A tyrosine on a loop of the target, a bacterial cupin type-2 domain-containing protein, is touched by all three binding loops (CDRs) of the starting nanobody. Every structure and binding effect described here is predicted by computation, and none has been measured in a laboratory.

Target sequence: MIRKVSLCDTPADHRRGGTINLLLSPRSVGATSGFMGVGRLEPGEYVIEHYHPYSEEFVYVVEGELHVRAESQELTLRADDSLLIPVGVRHRFENRGDVPARVVFHNGPLAPRPDLGHVDVEEPLTEGPPPQVGGPVRETGGVR

Starting nanobody: EVQLVESGGGLVQAGGSLRLSCVASGITVEDSPLAWYRQPPGNERDWVATILLDRTNYADSVKGRFTVSRDNAKNTLYLQMNSLEPEDTATYYCWDPVNDIWGQGTLVTVSS

In silico complex, binder last:
């Protein structure tokens, strides 16, 4: 069965910076191969440095510009630009422009458990539970 | 406990080749994400390559010259480095991003 998820019906997460809404995920729609969401960064906002131990991350910029630091590489994405961040690559996003940036991100494959999908390298901006961005795709046998 | 032990570093002339090994214990190399990093003298560590299952990704600076592979029977990850340049001089580390475990590193020196 196909289900629609609207941005306004999802919780916003500010703990790692900006406004992040996880839209399609194991938790929201029973996704098995990845998760997808959107991010919004006001001018000067950033998403703290982090990485995904099991997932590649596909990024598409809908509006504005997004400065990306990925390990030692830095580049700027503008509207309609996209980028692949490989598994394990540490990255940090920042809006160095003067208008809001809006991005779509998709990560896959899923980590075997939700708590294994995201690792912060910087201290979170606010306290709160870690992102739940993994899934039990390869269930009990995947943790060794 | 997870352990990663690198070996195979040494002194090599520019244009030469070298193969690094990372022997793992406490994880299975076949189905674990693993990465190679390097730290040039006086600089921050830098990403070299990542492997998960049959997918590999490389930093632009090494693409086409370095190849990651593994021997599942020996639970070992390899980094084959060809066409070495002086800029490749660094201590090379194997990294388990899931457990955040690093090996001790192995020094590669490329002389001109």
């Amino acid at each position: 069965m196909i289900r629609k998820v609207s941005l306004c019906d999802t919780p916003a997460d500010h703990r790692r910076g900006g406004t992040i809404n996880l839209l399609l995920s194991p938790r929201s729609v029973g996704a098995t191969s990845g998760f997808m969401g959107v991010g919004r960064l006001e001018p000067g906002e950033y998403v703290i440095e982090h990485y995904h131990p099991y997932s590649e991350e596909f990024v598409y910029v809908v509006e504005g510009e997004l400065h990306v630091r990925a390990e030692s590489q830095e580049l700027t994405l503008r509207a309609d630009d996209s980028l692949l961040i490989p598994v394990g690559v540490r990255h940090r996003f920042e809006n160095r422009g003067d208008v809001p940036a809006r991005v779509v991100f998709h990560n896959g494959p899923l980590a075997p458990r939700p708590d294994l999908g995201h690792v912060d390298v910087e201290e979170p901006l606010t306290e709160g539970p870690p992102p739940q961005v993994g899934g039990p795709v390869r269930e009990t046998g995947g943790v060794r | 406990e997870v352990q990663l032990v690198e070996s195979g570093g040494g002194l090599v002339q520019a244009g030469g080749s070298l193969r690094l090994s990372c022997v793992a214990s406490g994880i299975t190399v076949e189905d674990s994400p693993l990465a190679w990093y390097r730290q040039p003298p006086g600089n921050e560590r830098d990403w070299v390559a990542t492997i998960l299952l049959d997918r590999t990704n490389y930093a632009d600076s090494v693409k086409g010259r370095f190849t990651v592979s593994r021997d599942n029977a020996k639970n070992t990850l390899y980094l084959q480095m060809n066409s070495l340049e002086p800029e490749d001089t660094a201590t090379y580390y194997c990294w388990d991003p899931v457990n955040d475990i690093w090996g001790q590193g192995t020094l590669v020196t490329v002389s001109s």

Numbering runs sequentially along each chain, without an antibody numbering scheme. That tyrosine is the target's Tyr54, which shares its loop with Tyr51 and Pro53. The site also includes a nonpolar loop stretch from Pro86 to Val89, along with Glu56, Glu71, Ser72, Arg90 and Pro109. Each candidate mutates the binder, starting from the best design so far, and is compared with that design. Mutations carry forward only when the candidate comes out ahead.

## Candidate 1: Position 33

The first mutation is proline 33 to glycine, in CDR1, where the proline rests against the target's Pro53 and Tyr54. Predicted binding is weaker. No reliable binding arrangement emerges, but glycine presumably gives up both the ring's contact surface and its restraint on the backbone.

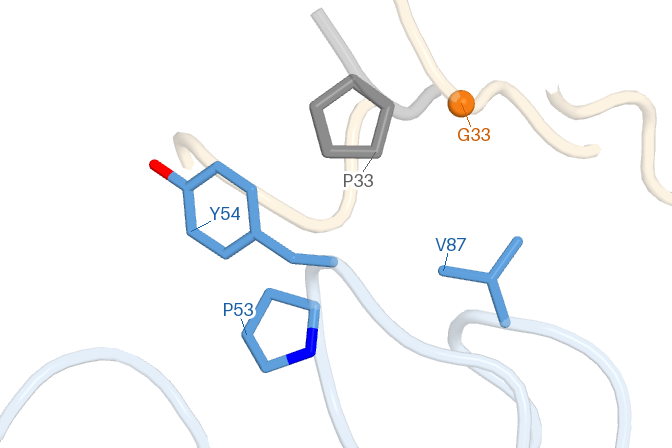
Proline 33 to glycine, with the old residue in gray, the new in orange, and the target's Pro53, Tyr54 and Val87 in blue. Dashes in these pictures mark polar contacts in a single prediction; the discussion ignores those that don't recur across predictions.

## Candidate 2: Position 98

In CDR3, valine 98 to tyrosine replaces a side chain that touches the target's Tyr54. This candidate comes out behind in the prediction. Its placement is uncertain, though an aromatic ring may need more room than the compact valine occupies.

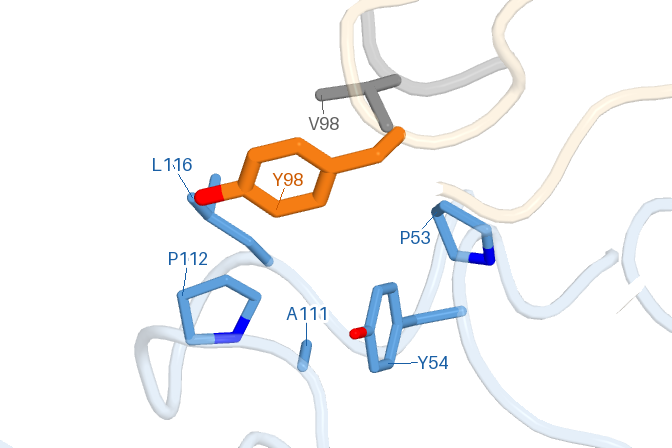
Valine 98 to tyrosine, with the target's Pro53, Tyr54 and Leu116.

## Candidate 3: Position 33

Proline 33 to methionine exchanges the ring beside the target's Pro53 and Tyr54 for a long, flexible chain. The result is a poorer predicted binder. Its contacts are unresolved, but the loss suggests that nonpolar character alone cannot replace proline's shape.

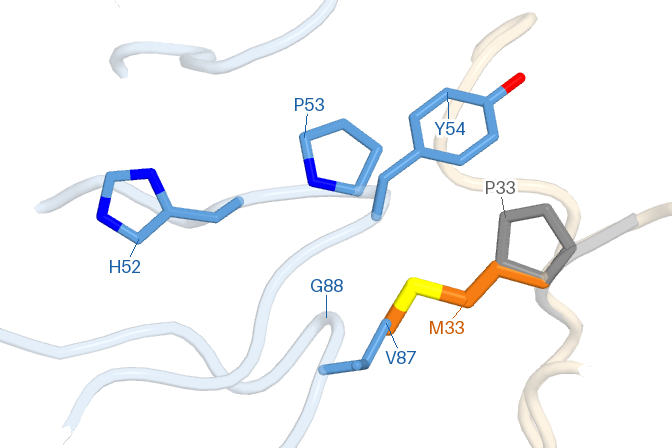
Proline 33 to methionine, laid onto the earlier pose beside the target's Pro53, Tyr54 and Val87.

## Candidate 4: Position 57

Asparagine 57 to isoleucine alters a CDR2 residue lying against the target's Pro86. Predicted affinity is lower. With no dependable model of the complex, we can only infer that a chain branching close to the backbone fits badly, or that the lost polar group is useful.

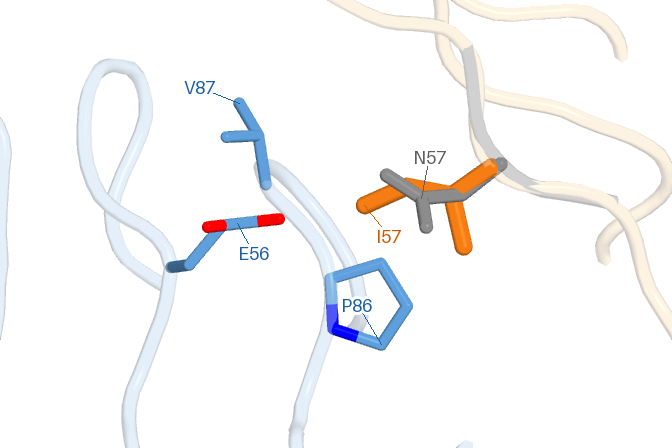
Asparagine 57 to isoleucine, overlaid on the earlier pose with the target's Glu56, Pro86 and Val87.

## Candidate 5: Positions 53 and 95

Leucine 53 to methionine comes with tryptophan 95 to leucine. The binder's Leu53, in CDR2, has no lasting contact, while Trp95 in CDR3 meets the target's Tyr51 and Gly88. The pair underperforms in silico and cannot be placed reliably. Losing the broad indole ring is a plausible cause, but neither mutation is tested alone.

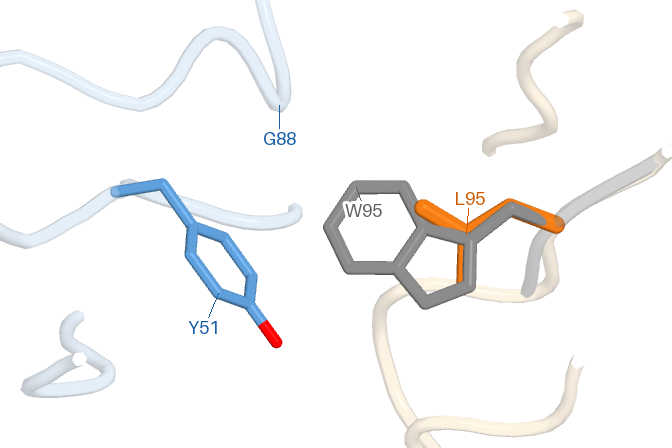
Tryptophan 95 to leucine, superimposed on the earlier pose near the target's Tyr51 and Gly88.

## Candidate 6: Position 50

Threonine 50 to alanine shortens a CDR2 residue that touches the target's Val87 and hydrogen-bonds to its backbone. Predicted binding weakens. The new geometry is unclear, but alanine has no hydroxyl to offer and less surface to set against the valine, either of which could matter.

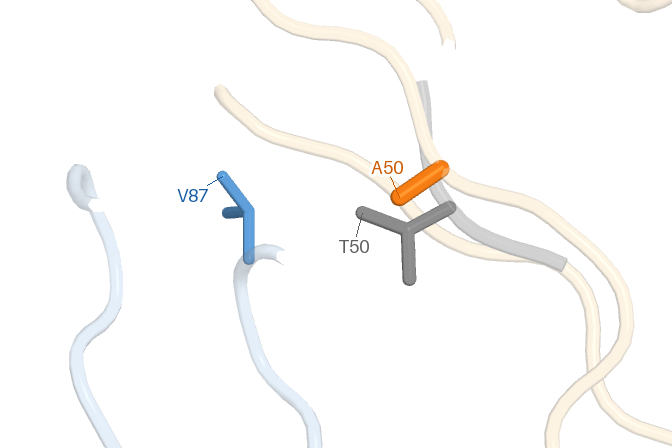
Threonine 50 to alanine, beside the target's Val87.

## Candidate 7: Position 97

Next is proline 97 to tyrosine, in CDR3. The proline contacts the target's Tyr51 and Pro53, and its backbone hydrogen-bonds to Tyr51. The candidate is a poorer predicted binder, with no well-defined position on the target. A large, rigid ring may be hard to accommodate here.

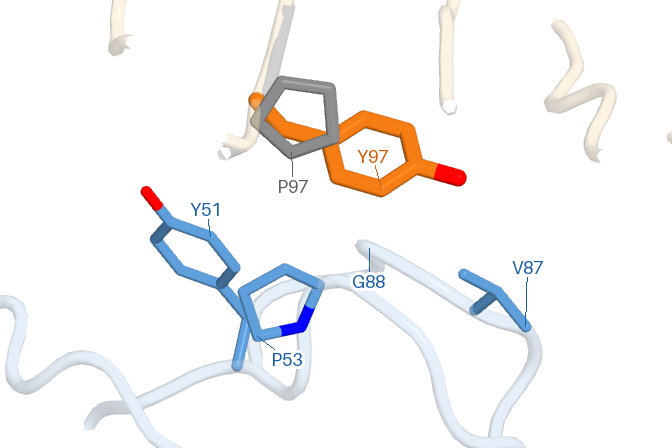
Proline 97 to tyrosine, with the target's Tyr51, Pro53 and Gly88.

## Candidate 8: Position 50

Threonine 50 to isoleucine puts a larger, nonpolar branch where threonine touches and hydrogen-bonds to the target's Val87. It comes out behind in the prediction, and its contacts cannot be assigned. Since smaller and larger nonpolar residues both fall short, the hydroxyl is probably what counts.

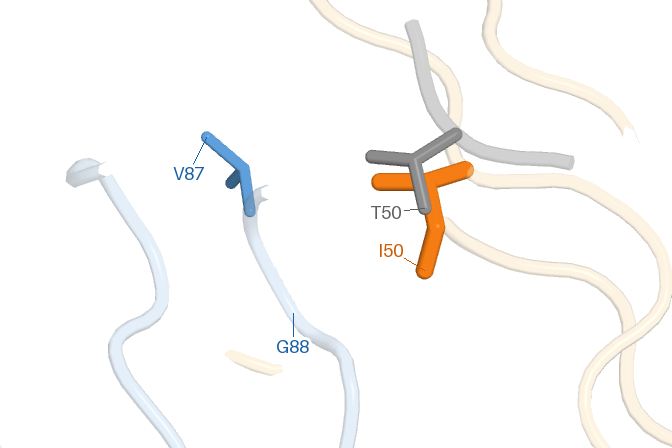
Threonine 50 to isoleucine, near the target's Val87 and Gly88.

## Candidate 9: Position 33

Proline 33 to aspartate brings a negative charge to the contact with the target's Pro53 and Tyr54. Predicted affinity is lower, and the bound arrangement is uncertain. Stripping water from a carboxylate may add to the cost of losing proline's ring.

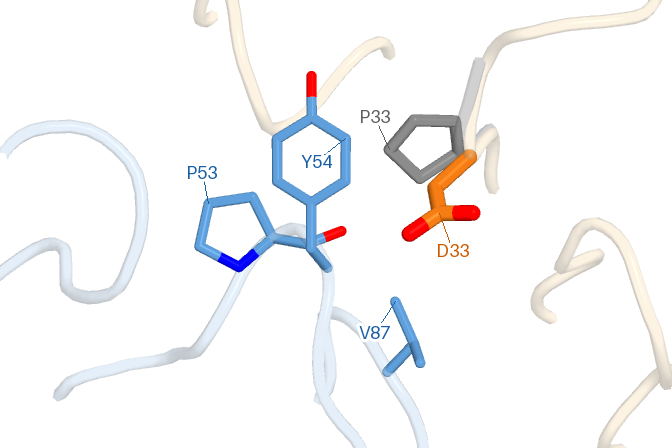
Proline 33 to aspartate, laid onto the earlier pose with the target's Pro53, Tyr54 and Val87.

## Candidate 10: Position 97

Proline 97 to leucine changes the residue that sits against the target's Tyr51 and Pro53 and hydrogen-bonds to Tyr51 through its backbone. This candidate outperforms the starting nanobody in silico and becomes the best design so far.

Leu97 keeps those interactions and also reaches the target's Gly88, while the binder's Trp95 trades its contact with Gly88 for one with Arg90. Leucine likely fills space that proline leaves open, adapting to it in a way that tyrosine's flat ring cannot.

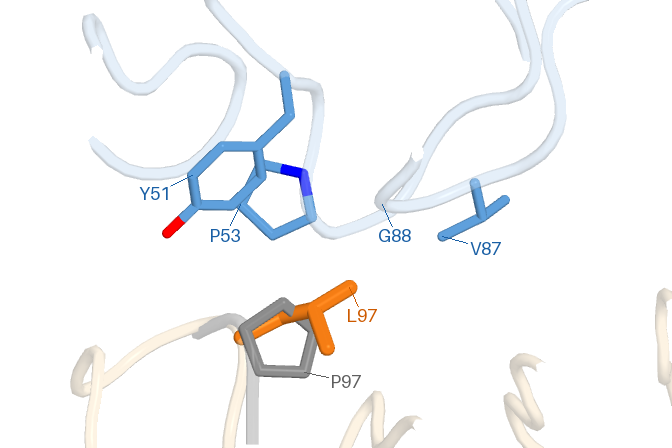
Proline 97 to leucine, among the target's Tyr51, Pro53, Val87 and Gly88.

## Candidate 11: Positions 33 and 97

Proline 33 to valine is combined with leucine 97 to isoleucine. On the target, the proline touches Pro53 and Tyr54, and the leucine touches Tyr51, Pro53 and Gly88. Predicted binding is much weaker, with no trustworthy placement. Both replacements branch near the backbone and could distort their loops, but this candidate cannot separate their effects.

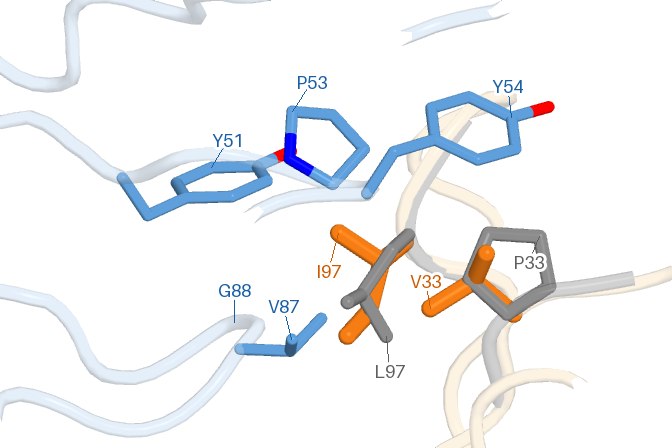
Proline 33 to valine and leucine 97 to isoleucine, overlaid on the earlier pose with the target's Tyr51, Pro53 and Tyr54.

## Candidate 12: Positions 52 and 100

Here the mutations are leucine 52 to valine in CDR2 and aspartate 100 to glycine in CDR3. Leu52 leans on the target's Tyr54, whereas Asp100 only grazes Tyr51 and Arg90. Predicted affinity is higher, and both mutations carry forward.

Val52 touches the target's Val87 as well as Tyr54, and Gly100 makes no consistent contact. The valine may fit better between the target's loops, or the glycine may let CDR3 relax. Neither can be credited alone.

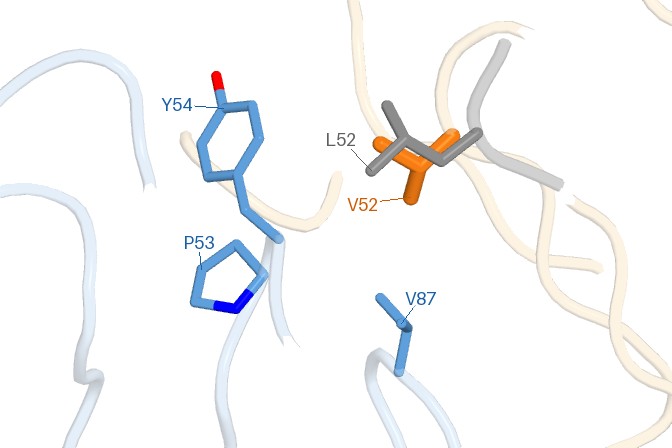
Leucine 52 to valine, with the target's Pro53, Tyr54 and Val87.

## Candidate 13: Position 33

Proline 33 to tyrosine offers an aromatic partner to the proline's neighbors on the target, Pro53 and Tyr54. The candidate comes out far behind in the prediction. Its binding geometry is unresolved, but the ring is plausibly too bulky for a spot that suits proline.

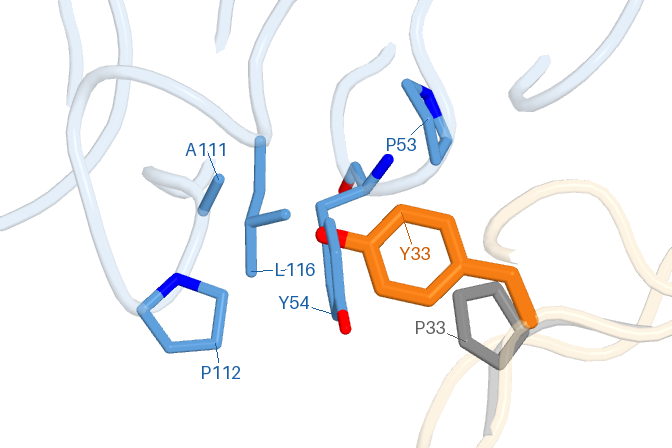
Proline 33 to tyrosine, superimposed on the earlier pose near the target's Pro53, Tyr54 and Leu116.

## Candidate 14: Positions 33 and 98

Proline 33 to leucine and valine 98 to tryptophan enlarge residues that both touch the target's Tyr54, with the proline also meeting Pro53. This is a much poorer predicted binder, lacking a clear docking position. Crowding around Tyr54 would fit the earlier results, although either mutation could be responsible.

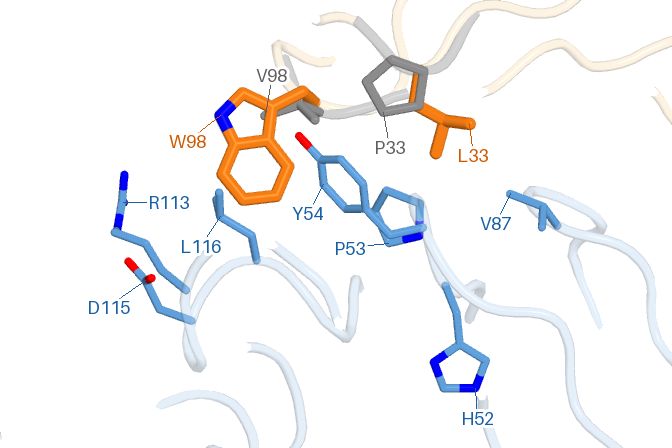
Proline 33 to leucine and valine 98 to tryptophan, laid onto the earlier pose with the target's Pro53, Tyr54 and Leu116.

## Candidate 15: Position 33

Proline 33 to valine now appears alone, placing a similarly sized residue at the contact with the target's Pro53 and Tyr54. Predicted affinity is far lower. The new contacts are unknown, but proline's ring and backbone geometry seem to matter beyond size. This mutation could account for candidate 11, leaving the effect of isoleucine at position 97 open.

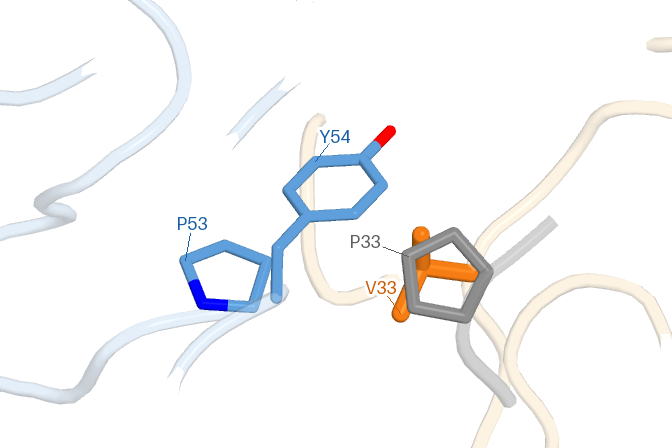
Proline 33 to valine, beside the target's Pro53 and Tyr54.

## Candidate 16: Position 57

Asparagine 57 to tryptophan replaces the small amide against the target's Pro86 with a large aromatic group. Predicted binding is much stronger, making this the best design so far.

Trp57 retains the Pro86 contact, extends over the target's Val87 and Glu56, and hydrogen-bonds to Glu56. Indole pairs a broad nonpolar face with an NH donor, which likely suits a hydrophobic patch bordered by an acid. Isoleucine, tried earlier, offers neither that reach nor a side-chain donor.

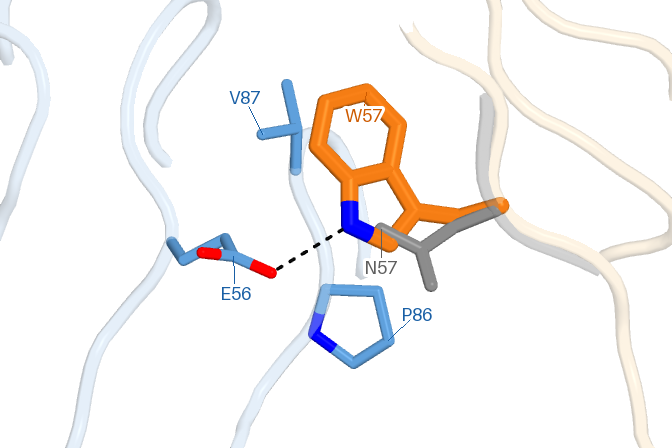
Asparagine 57 to tryptophan, with the target's Glu56, Pro86 and Val87.

## Candidate 17: Positions 95 and 97

Tryptophan 95 to aspartate accompanies leucine 97 to valine. Trp95 lies against the target's Tyr51 and Arg90, and Leu97 against Tyr51, Pro53 and Gly88. The pair underperforms by a wide margin in silico and yields no convincing complex. Aspartate could in principle pair with Arg90, but shrinking both residues probably removes too much packing around Tyr51. Their separate shares are unknown.

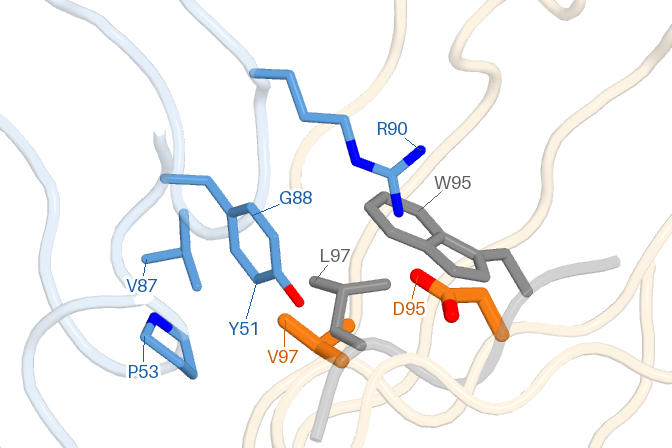
Tryptophan 95 to aspartate and leucine 97 to valine, near the target's Tyr51, Gly88 and Arg90.

## Candidate 18: Position 55

Arginine 55 to proline changes a CDR2 residue that, in the best design so far, touches the target's Pro109 and hydrogen-bonds to the backbone of Tyr54. The candidate comes out behind in the prediction. Pro55 holds no persistent contact with the target, probably because it lacks arginine's length and hydrogen-bond donors.

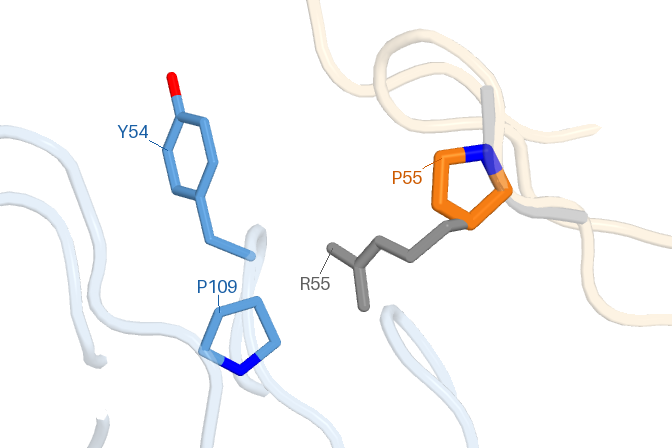
Arginine 55 to proline, with the target's Tyr54 and Pro109.

## The resulting design

Candidate 16 is the best overall, with far stronger predicted binding than the start and an interface modelled with moderate confidence. It carries leucine 52 to valine, asparagine 57 to tryptophan, proline 97 to leucine and aspartate 100 to glycine.

Final sequence: EVQLVESGGGLVQAGGSLRLSCVASGITVEDSPLAWYRQPPGNERDWVATIVLDRTWYADSVKGRFTVSRDNAKNTLYLQMNSLEPEDTATYYCWDLVNGIWGQGTLVTVSS

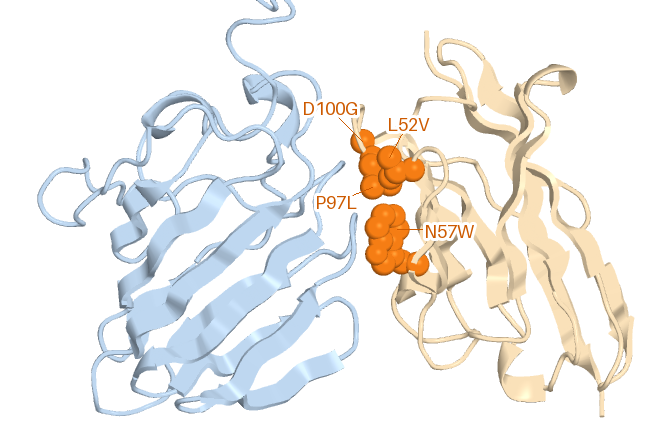
The whole final complex, with the target in pale blue, the binder in pale orange and side chains that differ from the start as orange spheres.

## What this target wants

The predictions favor a broad aromatic residue with a hydrogen-bond donor at binder position 57, where tryptophan covers the target's Glu56, Pro86 and Val87. Around the target's Tyr51, they favor a flexible aliphatic leucine at 97 alongside the large ring of Trp95. Against the target's Tyr54, they favor compact residues: proline at 33 and valine at 98. Val52 and Gly100 are supported only as a pair.

Polar contacts complete the modelled interface. The binder's Thr50 and Arg55 hydrogen-bond to the target's backbone at Val87 and Tyr54, respectively. In the framework, which no candidate tests, Tyr37 hydrogen-bonds to the target's Glu71 and Gly88, Asp46 bonds to Ser72, and Trp47 rests against Glu71, Pro86 and Val89.

The predictions argue most consistently against replacing the binder's Pro33. They also disfavor bulky aromatics at 97 or 98, nonpolar replacements at 50, isoleucine at 57, proline at 55, and combinations that remove Trp95.